A single tryptophan is the only aromatic residue in a mostly helical site on the HTH-type transcriptional regulator MhqR from Alphaproteobacteria, the target of this 80-residue minibinder. All structures and binding outcomes described here are computed, not measured.

Target sequence: MDSSDETALHQDAALSRTRLALWQKLQKSASVIEDELRRRLRRDCDSTLPRFDVMAELAAAPDGLKMSEISDRLRVSAGNVTGIVDKLAEEGLARRVAVPGDRRASRVELTEKGQGAFAVLARIYESWINEMLGNLNLDDVEGMILRLDRLVDALDTDEFGALSRKSEER

Starting binder sequence: GKVFKRPTLDELLADFEELERLALAKDDLDAIIRYLEKESEKHSPTLVIPMLNEAADILEGSGLYDDHMEYKREWLERNK

Modelled complex:
């Protein structure tokens, strides 16, 4: 083995350790932020993160969403989504509306009160995110977004999915 | 330190609506400040800071904006 082969092996090992460290930092960062959001929502808003997330999806979908669409988007069980929607409806924040052409299906949408309530919660949530990320300047934030977008795009390719399936078959 | 009662969502809605009403009038910064000081007595900083920011967003471009931002800066210093 000549010296350029040893250098390449050392660079590969260093990159491997650095990628692992990056993954651990991403996991830790997400966990810390999410735990703080849960704590503040319960303490200050008498709410929960899943409830906030359901309201956010409904706010982004003015024509409403089926229960299955909400459950799929949030990775929340269908039973948990039903419970959240029922509570929101009881409080006058959401309602079920009929799906045109399907009398047995319904969509969920925010009421006017629900849209107003979510607008307030969203402002509070954004303020907390700005606080938690306050040590990152604009270049830091934009650079991190770009790199995370590239990562997600690479993982969504058919080539990556095929590779993962081959590993599982072995 | 100080313990704050957990507000209901209806109470938060009412508090933000009143702040919005005061700020949209764009004619009485002292009223906005008195309201925010009252809110500071009953809510933790994690709720009052969003209120300071809401008023700032509404007042942006008005003749009250710079004075509100000075109040916000002073408020943040007092509550660090």
């Amino acid at each position: 083995m000549d010296s350029s082969d040893e250098t390449a092996l050392h660079q590969d090992a260093a990159l491997s350790r650095t990628r692992l460290a990056l993954w651990q930092k991403l996991q830790k960062s997400a966990s810390v932020i999410e735990d703080e959001l849960r704590r503040r929502l319960r303490r200050d808003c008498d709410s929960t993160l899943p409830r906030f997330d359901v309201m956010a999806e409904l706010a982004a979908a003015p024509d409403g969403l089926k229960m299955s669409e909400i459950s799929d988007r949030l990775r929340v069980s269908a039973g948990n989504v039903t419970g959240i929607v029922d509570k929101l409806a009881e409080e006058g924040l959401a309602r079920r509306v009929a799906v045109p052409g399907d009398r047995r299906a319904s969509r969920v949408e925010l009421t006017e009160k629900g849209q107003g309530a979510f607008a307030v919660l969203a402002r509070i949530y954004e303020s907390w995110i700005n606080e938690m990320l306050g040590n990152l300047n604009l270049d830091d934030v934009e650079g991190m977004i770009l790199r995370l977008d590239r990562l997600v795009d690479a993982l969504d390719t058919d080539e990556f999915g095929a590779l993962s399936r081959k590993s599982e078959e072995r | 330190g100080k313990v704050f009662k957990r507000p209901t969502l209806d109470e938060l809605l009412a508090d933000f609506e009143e702040l919005e009403r005061l700020a949209l009038a764009k004619d009485d910064l002292d009223a906005i400040i008195r309201y925010l000081e009252k809110e500071s007595e009953k809510h933790s900083p994690t709720l009052v800071i969003p209120m300071l920011n809401e008023a700032a967003d509404i007042l942006e471009g008005s003749g009250l904006y710079d004075d509100h931002m000075e109040y916000k800066r002073e408020w943040l210093e007092r509550n660090k």

Each variant is made from the best design so far and compared with it. Substitutions are always in the binder.

Should L9W, in the first helix, bind the target worse than the starting design?

Prediction: Yes, it should bind worse. Neither the leucine nor the bulkier tryptophan version can be placed reliably on the target, so contacts cannot explain the difference. L9 stays.

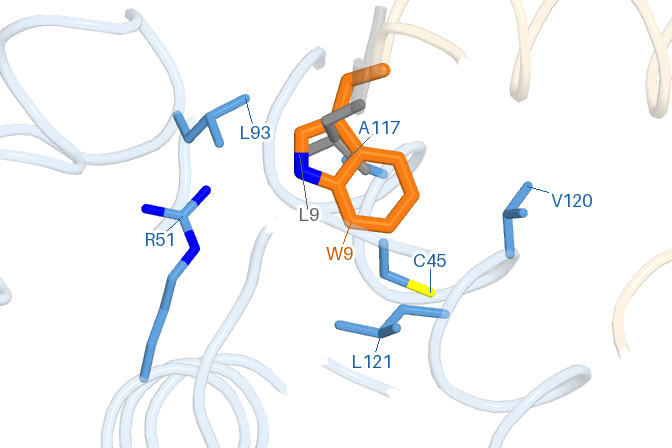
L9W near target C45, A117 and L121, with the old side chain gray, the new one orange and target residues blue. Throughout, dashed lines are the polar contacts of just the one model drawn; the description keeps to bonds found in a majority of the models.

Would the loop variant S44R outcompete the starting design for the target?

Prediction: Yes, plausibly by a wide margin. The binder now takes up a defined position, with its new arginine forming a salt bridge to target D44 and lying against target R43 despite their like charges. Reaching an acid with a long, positive side chain may help locate the binder. S44R is carried forward.

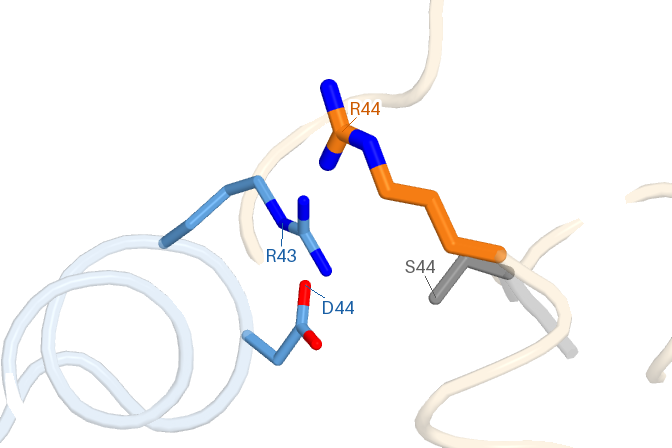
S44R with target R43 and D44.

Does L12V, in the first helix, favor or disfavor binding?

Prediction: It favors binding. Leucine rests against target C45 and I124, whereas valine only grazes these, D44 and V120. The backbone of binder L9 gains a hydrogen bond to target D46, while binder R6 loses its packing and salt bridge there and its hydrogen bond to the backbone of target R42. The smaller side chain may let the helix settle differently. L12V is kept.

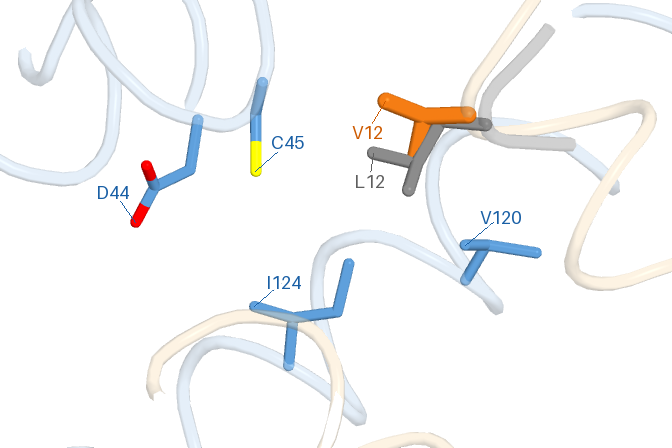
L12V among target D44, C45, V120 and I124.

Should K72F, in the fourth helix, bind worse than the best design so far?

Prediction: Yes, far worse. The lysine has no lasting contact with the target, yet the variant has no dependable placement. Lost contacts do not explain this, though exchanging a charge for an aromatic ring might disturb the binder's own fold. K72 stays.

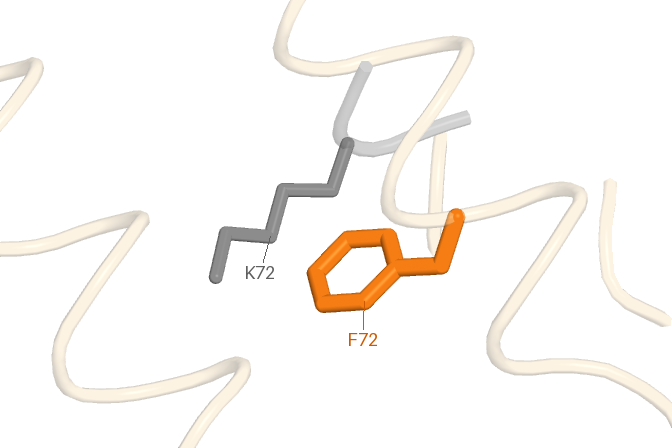
K72F laid onto the earlier design's pose, with no target residue close enough to draw.

Would the loop variant R44K outcompete the best design so far?

Prediction: No, it would plausibly lose heavily. Arginine lies against target R43, and with lysine the complex becomes uncertain. Positive charge alone seems insufficient, perhaps because arginine's flat guanidinium group can stack on another arginine. R44 stays.

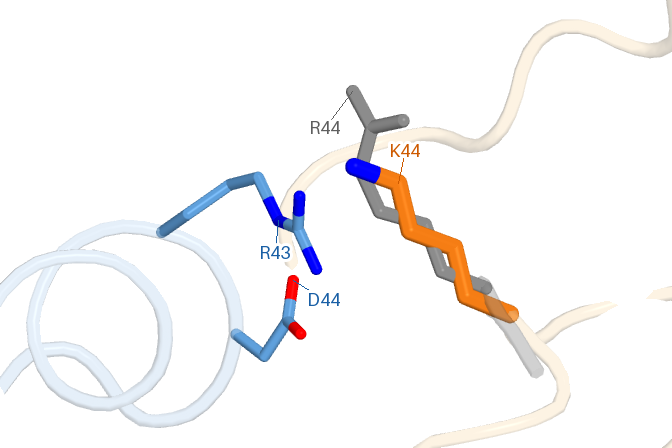
R44K beside target R43 and D44.

Is binding helped or hindered by D57E, in the third helix?

Prediction: Neither, as the two are about level. Aspartate packs against target R123 and forms a salt bridge, while the longer glutamate hardly reaches it. Binder L47 gains contact with target D44, which may compensate. D57 is retained.

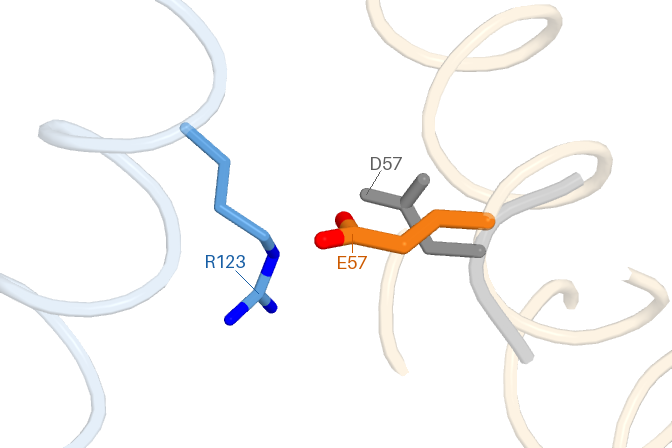
D57E with target R123.

Should we expect weaker binding from P50N, also in the third helix?

Prediction: Yes, much weaker. Proline sits against target I124 and S127, and with asparagine no reliable arrangement emerges. A compact, nonpolar ring probably suits the isoleucine better than a polar amide does, and it may also shape the binder's backbone. P50 stays.

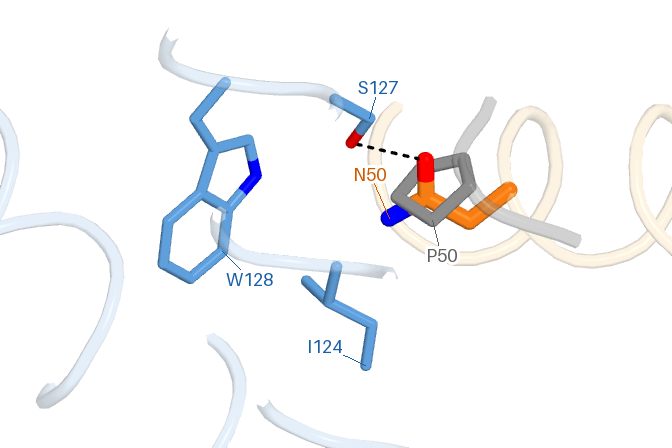
P50N near target I124, S127 and W128.

Would R6I, in the loop before the first helix, beat the best design so far?

Prediction: No, it would plausibly fall far behind. Arginine only brushes target R43, yet isoleucine leaves the binder's position unresolved. So faint a contact does not account for so large a loss. R6 stays.

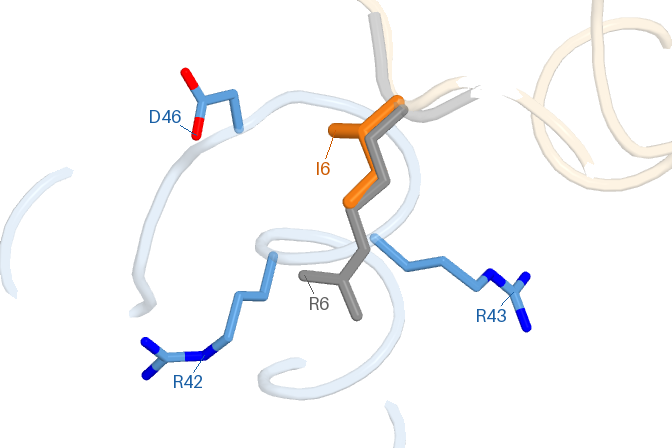
R6I with target R42, R43 and D46.

Does the loop substitution R44P favor or disfavor binding?

Prediction: It strongly disfavors binding. Arginine's contact with target R43 gives way to a complex with no trustworthy orientation. Proline lacks both reach and charge, and its constrained backbone may distort the loop. R44 remains.

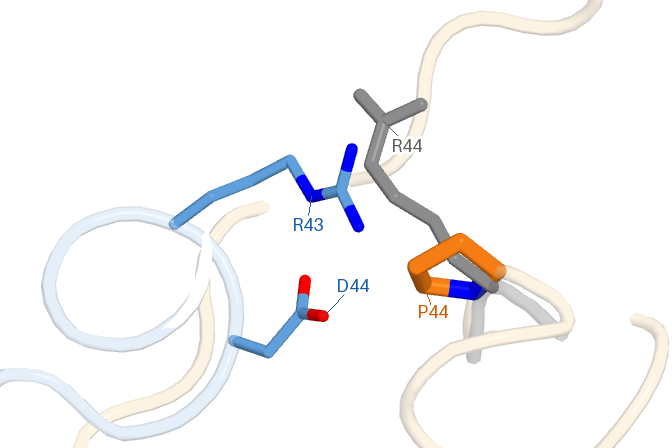
R44P next to target R43 and D44.

Should E54D, in the third helix, bind worse than the best design so far?

Prediction: Yes, far worse. Both acids pack against target R123 and form a salt bridge with it, but binder L9 loses its backbone hydrogen bond to target D46. Holding the bridge with a shorter side chain may shift the binder, although the contacts hardly explain the size of the loss. E54 stays.

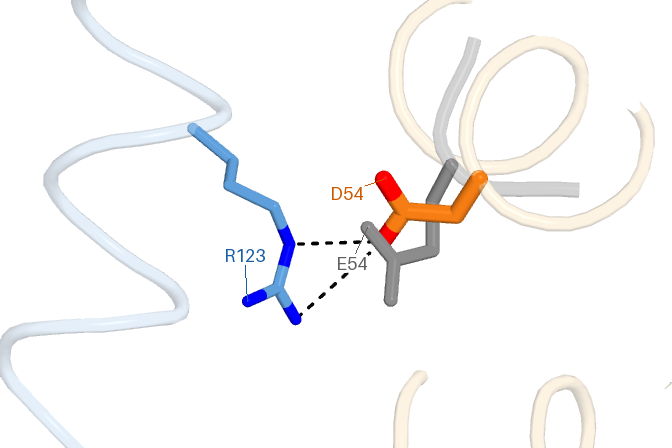
E54D facing target R123.

Would the loop variant R44W win the target from the best design so far?

Prediction: No, it would plausibly lose by a long way. Arginine contacts target R43, while tryptophan lies against both R43 and D44, and the hydrogen bond from binder L9 to target D46 disappears. A flat but uncharged ring appears to be no replacement for arginine, which is retained.

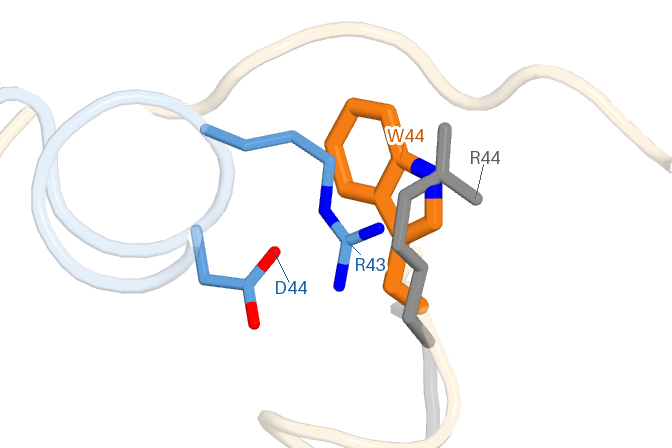
R44W alongside target R43 and D44.

Does L13V, in the first helix, help or hinder binding?

Prediction: It helps. Valine keeps leucine's contacts with target A117 and V120. Binder E20 gains a salt bridge to target R123, and binder R6 and L47 settle against target R43 and D44 respectively, though binder L9 loses its hydrogen bond to target D46. Less bulk may let the helices fit together more comfortably. L13V is carried forward.

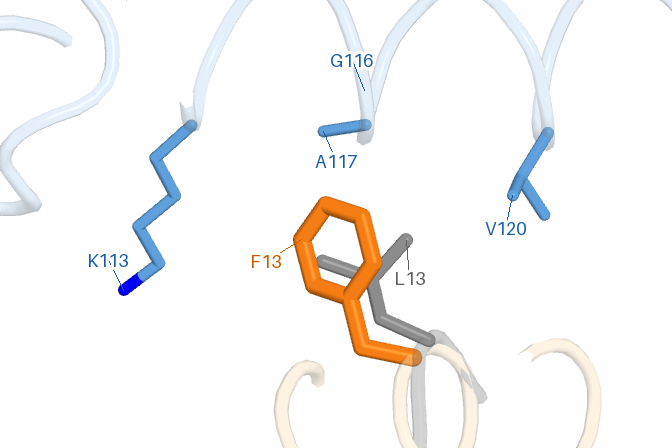
L13F laid onto the earlier design's pose, near target K113, G116, A117 and V120.

Would L13F, made in the first helix of the design as it stands before L13V, outcompete that design?

Prediction: No, it would plausibly lose heavily. Leucine rests on target A117 and V120, whereas phenylalanine leaves no reliable placement. The ring is probably too large for this spot, and L13F is not kept.

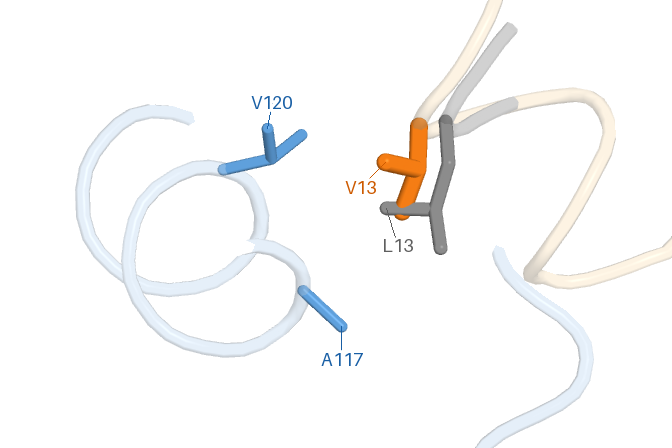
L13V with target A117 and V120.

Would E54M, in the third helix, outcompete the best design so far, which now includes V13?

Prediction: Yes, plausibly it would. Methionine gives up glutamate's salt bridge but still lies along target R123, which now pairs with binder D57 and no longer with binder E20. Binder L9 regains its hydrogen bond to target D46, and binder R44 its salt bridge to target D44. A long, nonpolar side chain may suit the hydrocarbon stem of R123 while a neighboring acid meets its charge. E54M is kept.

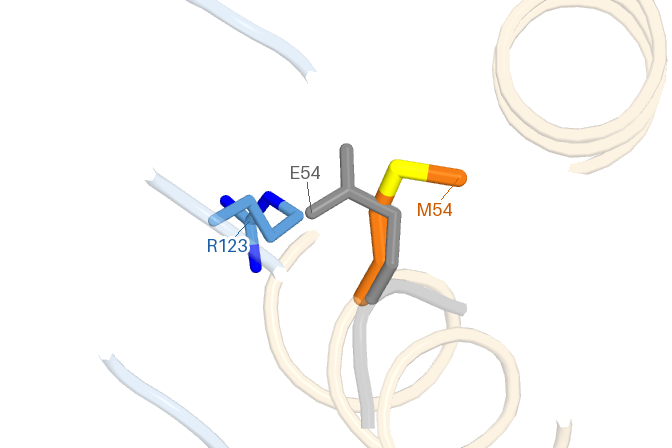
E54M beside target R123.

Does the loop substitution R6W favor or disfavor binding?

Prediction: It disfavors binding. Arginine skims target R42 and R43, while tryptophan makes fuller contact with R43. The added contact brings no benefit, and the cause of the loss is unclear. R6 stays.

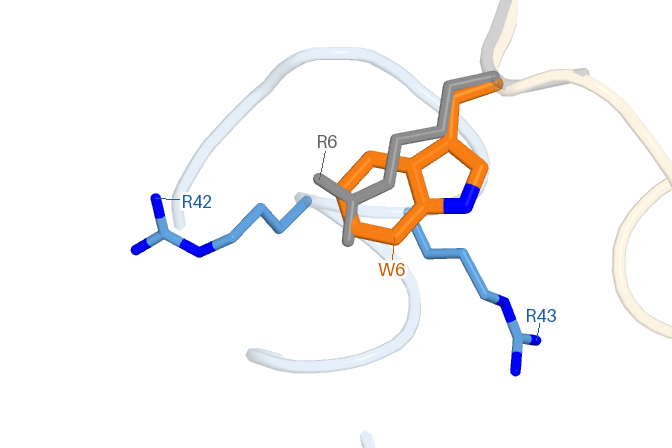
R6W near target R42 and R43.

Should L47K, in the third helix, bind worse than the best design so far?

Prediction: Yes, worse. Leucine touches both target D44 and I124, whereas lysine keeps only D44 and forms no salt bridge with it. Losing the nonpolar contact with isoleucine is the likely cost. L47 stays.

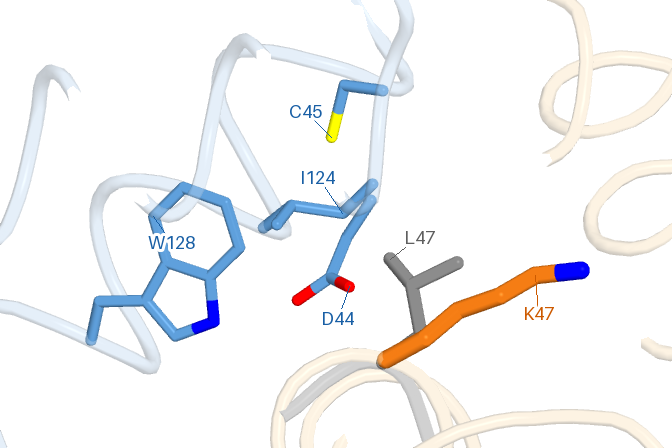
L47K among target D44, C45, I124 and W128.

Would E17V, in the first helix, outcompete the best design so far?

Prediction: Plausibly not, as they look evenly matched. Glutamate just grazes target G116 and V120, and valine makes no persistent contact, suggesting a peripheral position. E17 is retained.

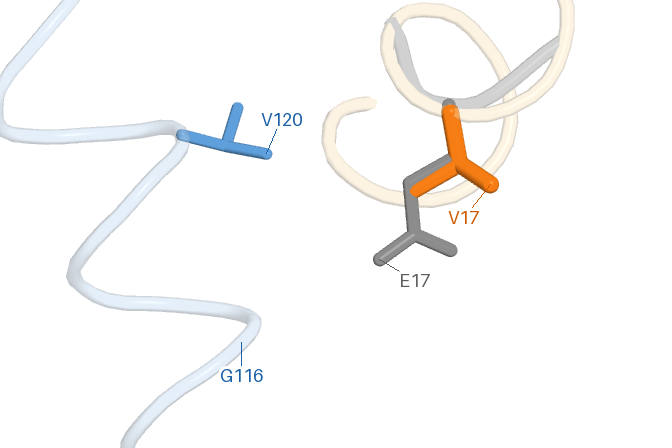
E17V with target G116 and V120.

Is binding favored or disfavored by L9S, in the first helix?

Prediction: It is strongly disfavored. Leucine packs against target L121 while its backbone hydrogen-bonds to target D46. Serine loses both interactions and only brushes target C45, D46 and R51. Leucine's fit probably helps hold the backbone in place, and the earlier tryptophan result suggests that bulk alone is not enough. L9 stays.

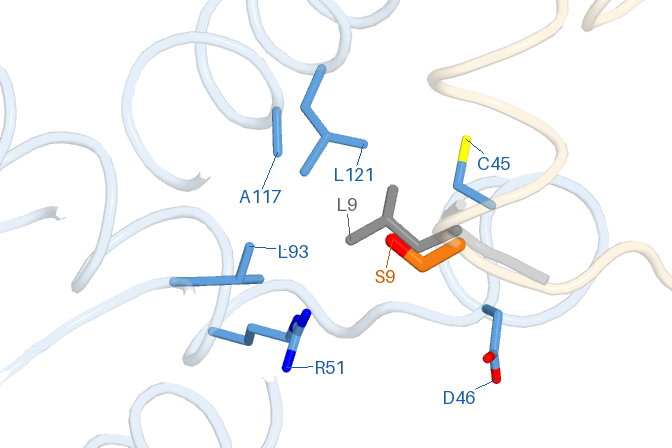
L9S near target C45, D46, R51 and L121.

The best design overall is L12V/L13V/S44R/E54M. It is predicted to bind far better than the start, with a confidently modelled interface.

Final binder sequence: GKVFKRPTLDEVVADFEELERLALAKDDLDAIIRYLEKESEKHRPTLVIPMLNMAADILEGSGLYDDHMEYKREWLERNK

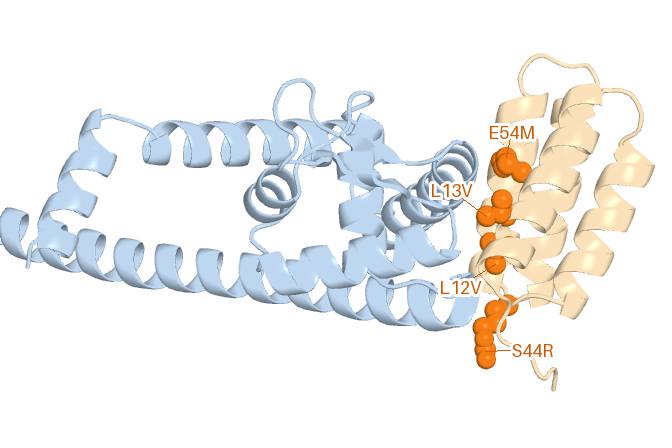
The whole final complex, with the target pale blue, the binder pale orange and the side chains that differ from the start as orange spheres.

For this target, the predictions favor modestly sized nonpolar side chains early in the binder's first helix: leucine at 9 against target L121, valine at 12, and valine at 13 against target A117 and V120. In the third helix they favor L47 and P50 against target I124, and methionine at 54 along target R123, whose charge is met by binder D57. Loop position 44 does best with arginine, which pairs with target D44.

Other modelled contacts are untested by substitution. Binder D10 pairs with target K113, binder F16 covers target V120 and I124, binder N53 hydrogen-bonds to target S127, and binder T46 makes hydrogen bonds with target R43, D44 and W128.

The predictions argue against aromatic bulk at binder positions 9 and 13, the polar replacements tried at 9, 47 and 50, a shorter acid at 54, and serine, lysine, proline or tryptophan at 44. They also favor keeping binder R6 and K72, even though these make little or no contact with the target.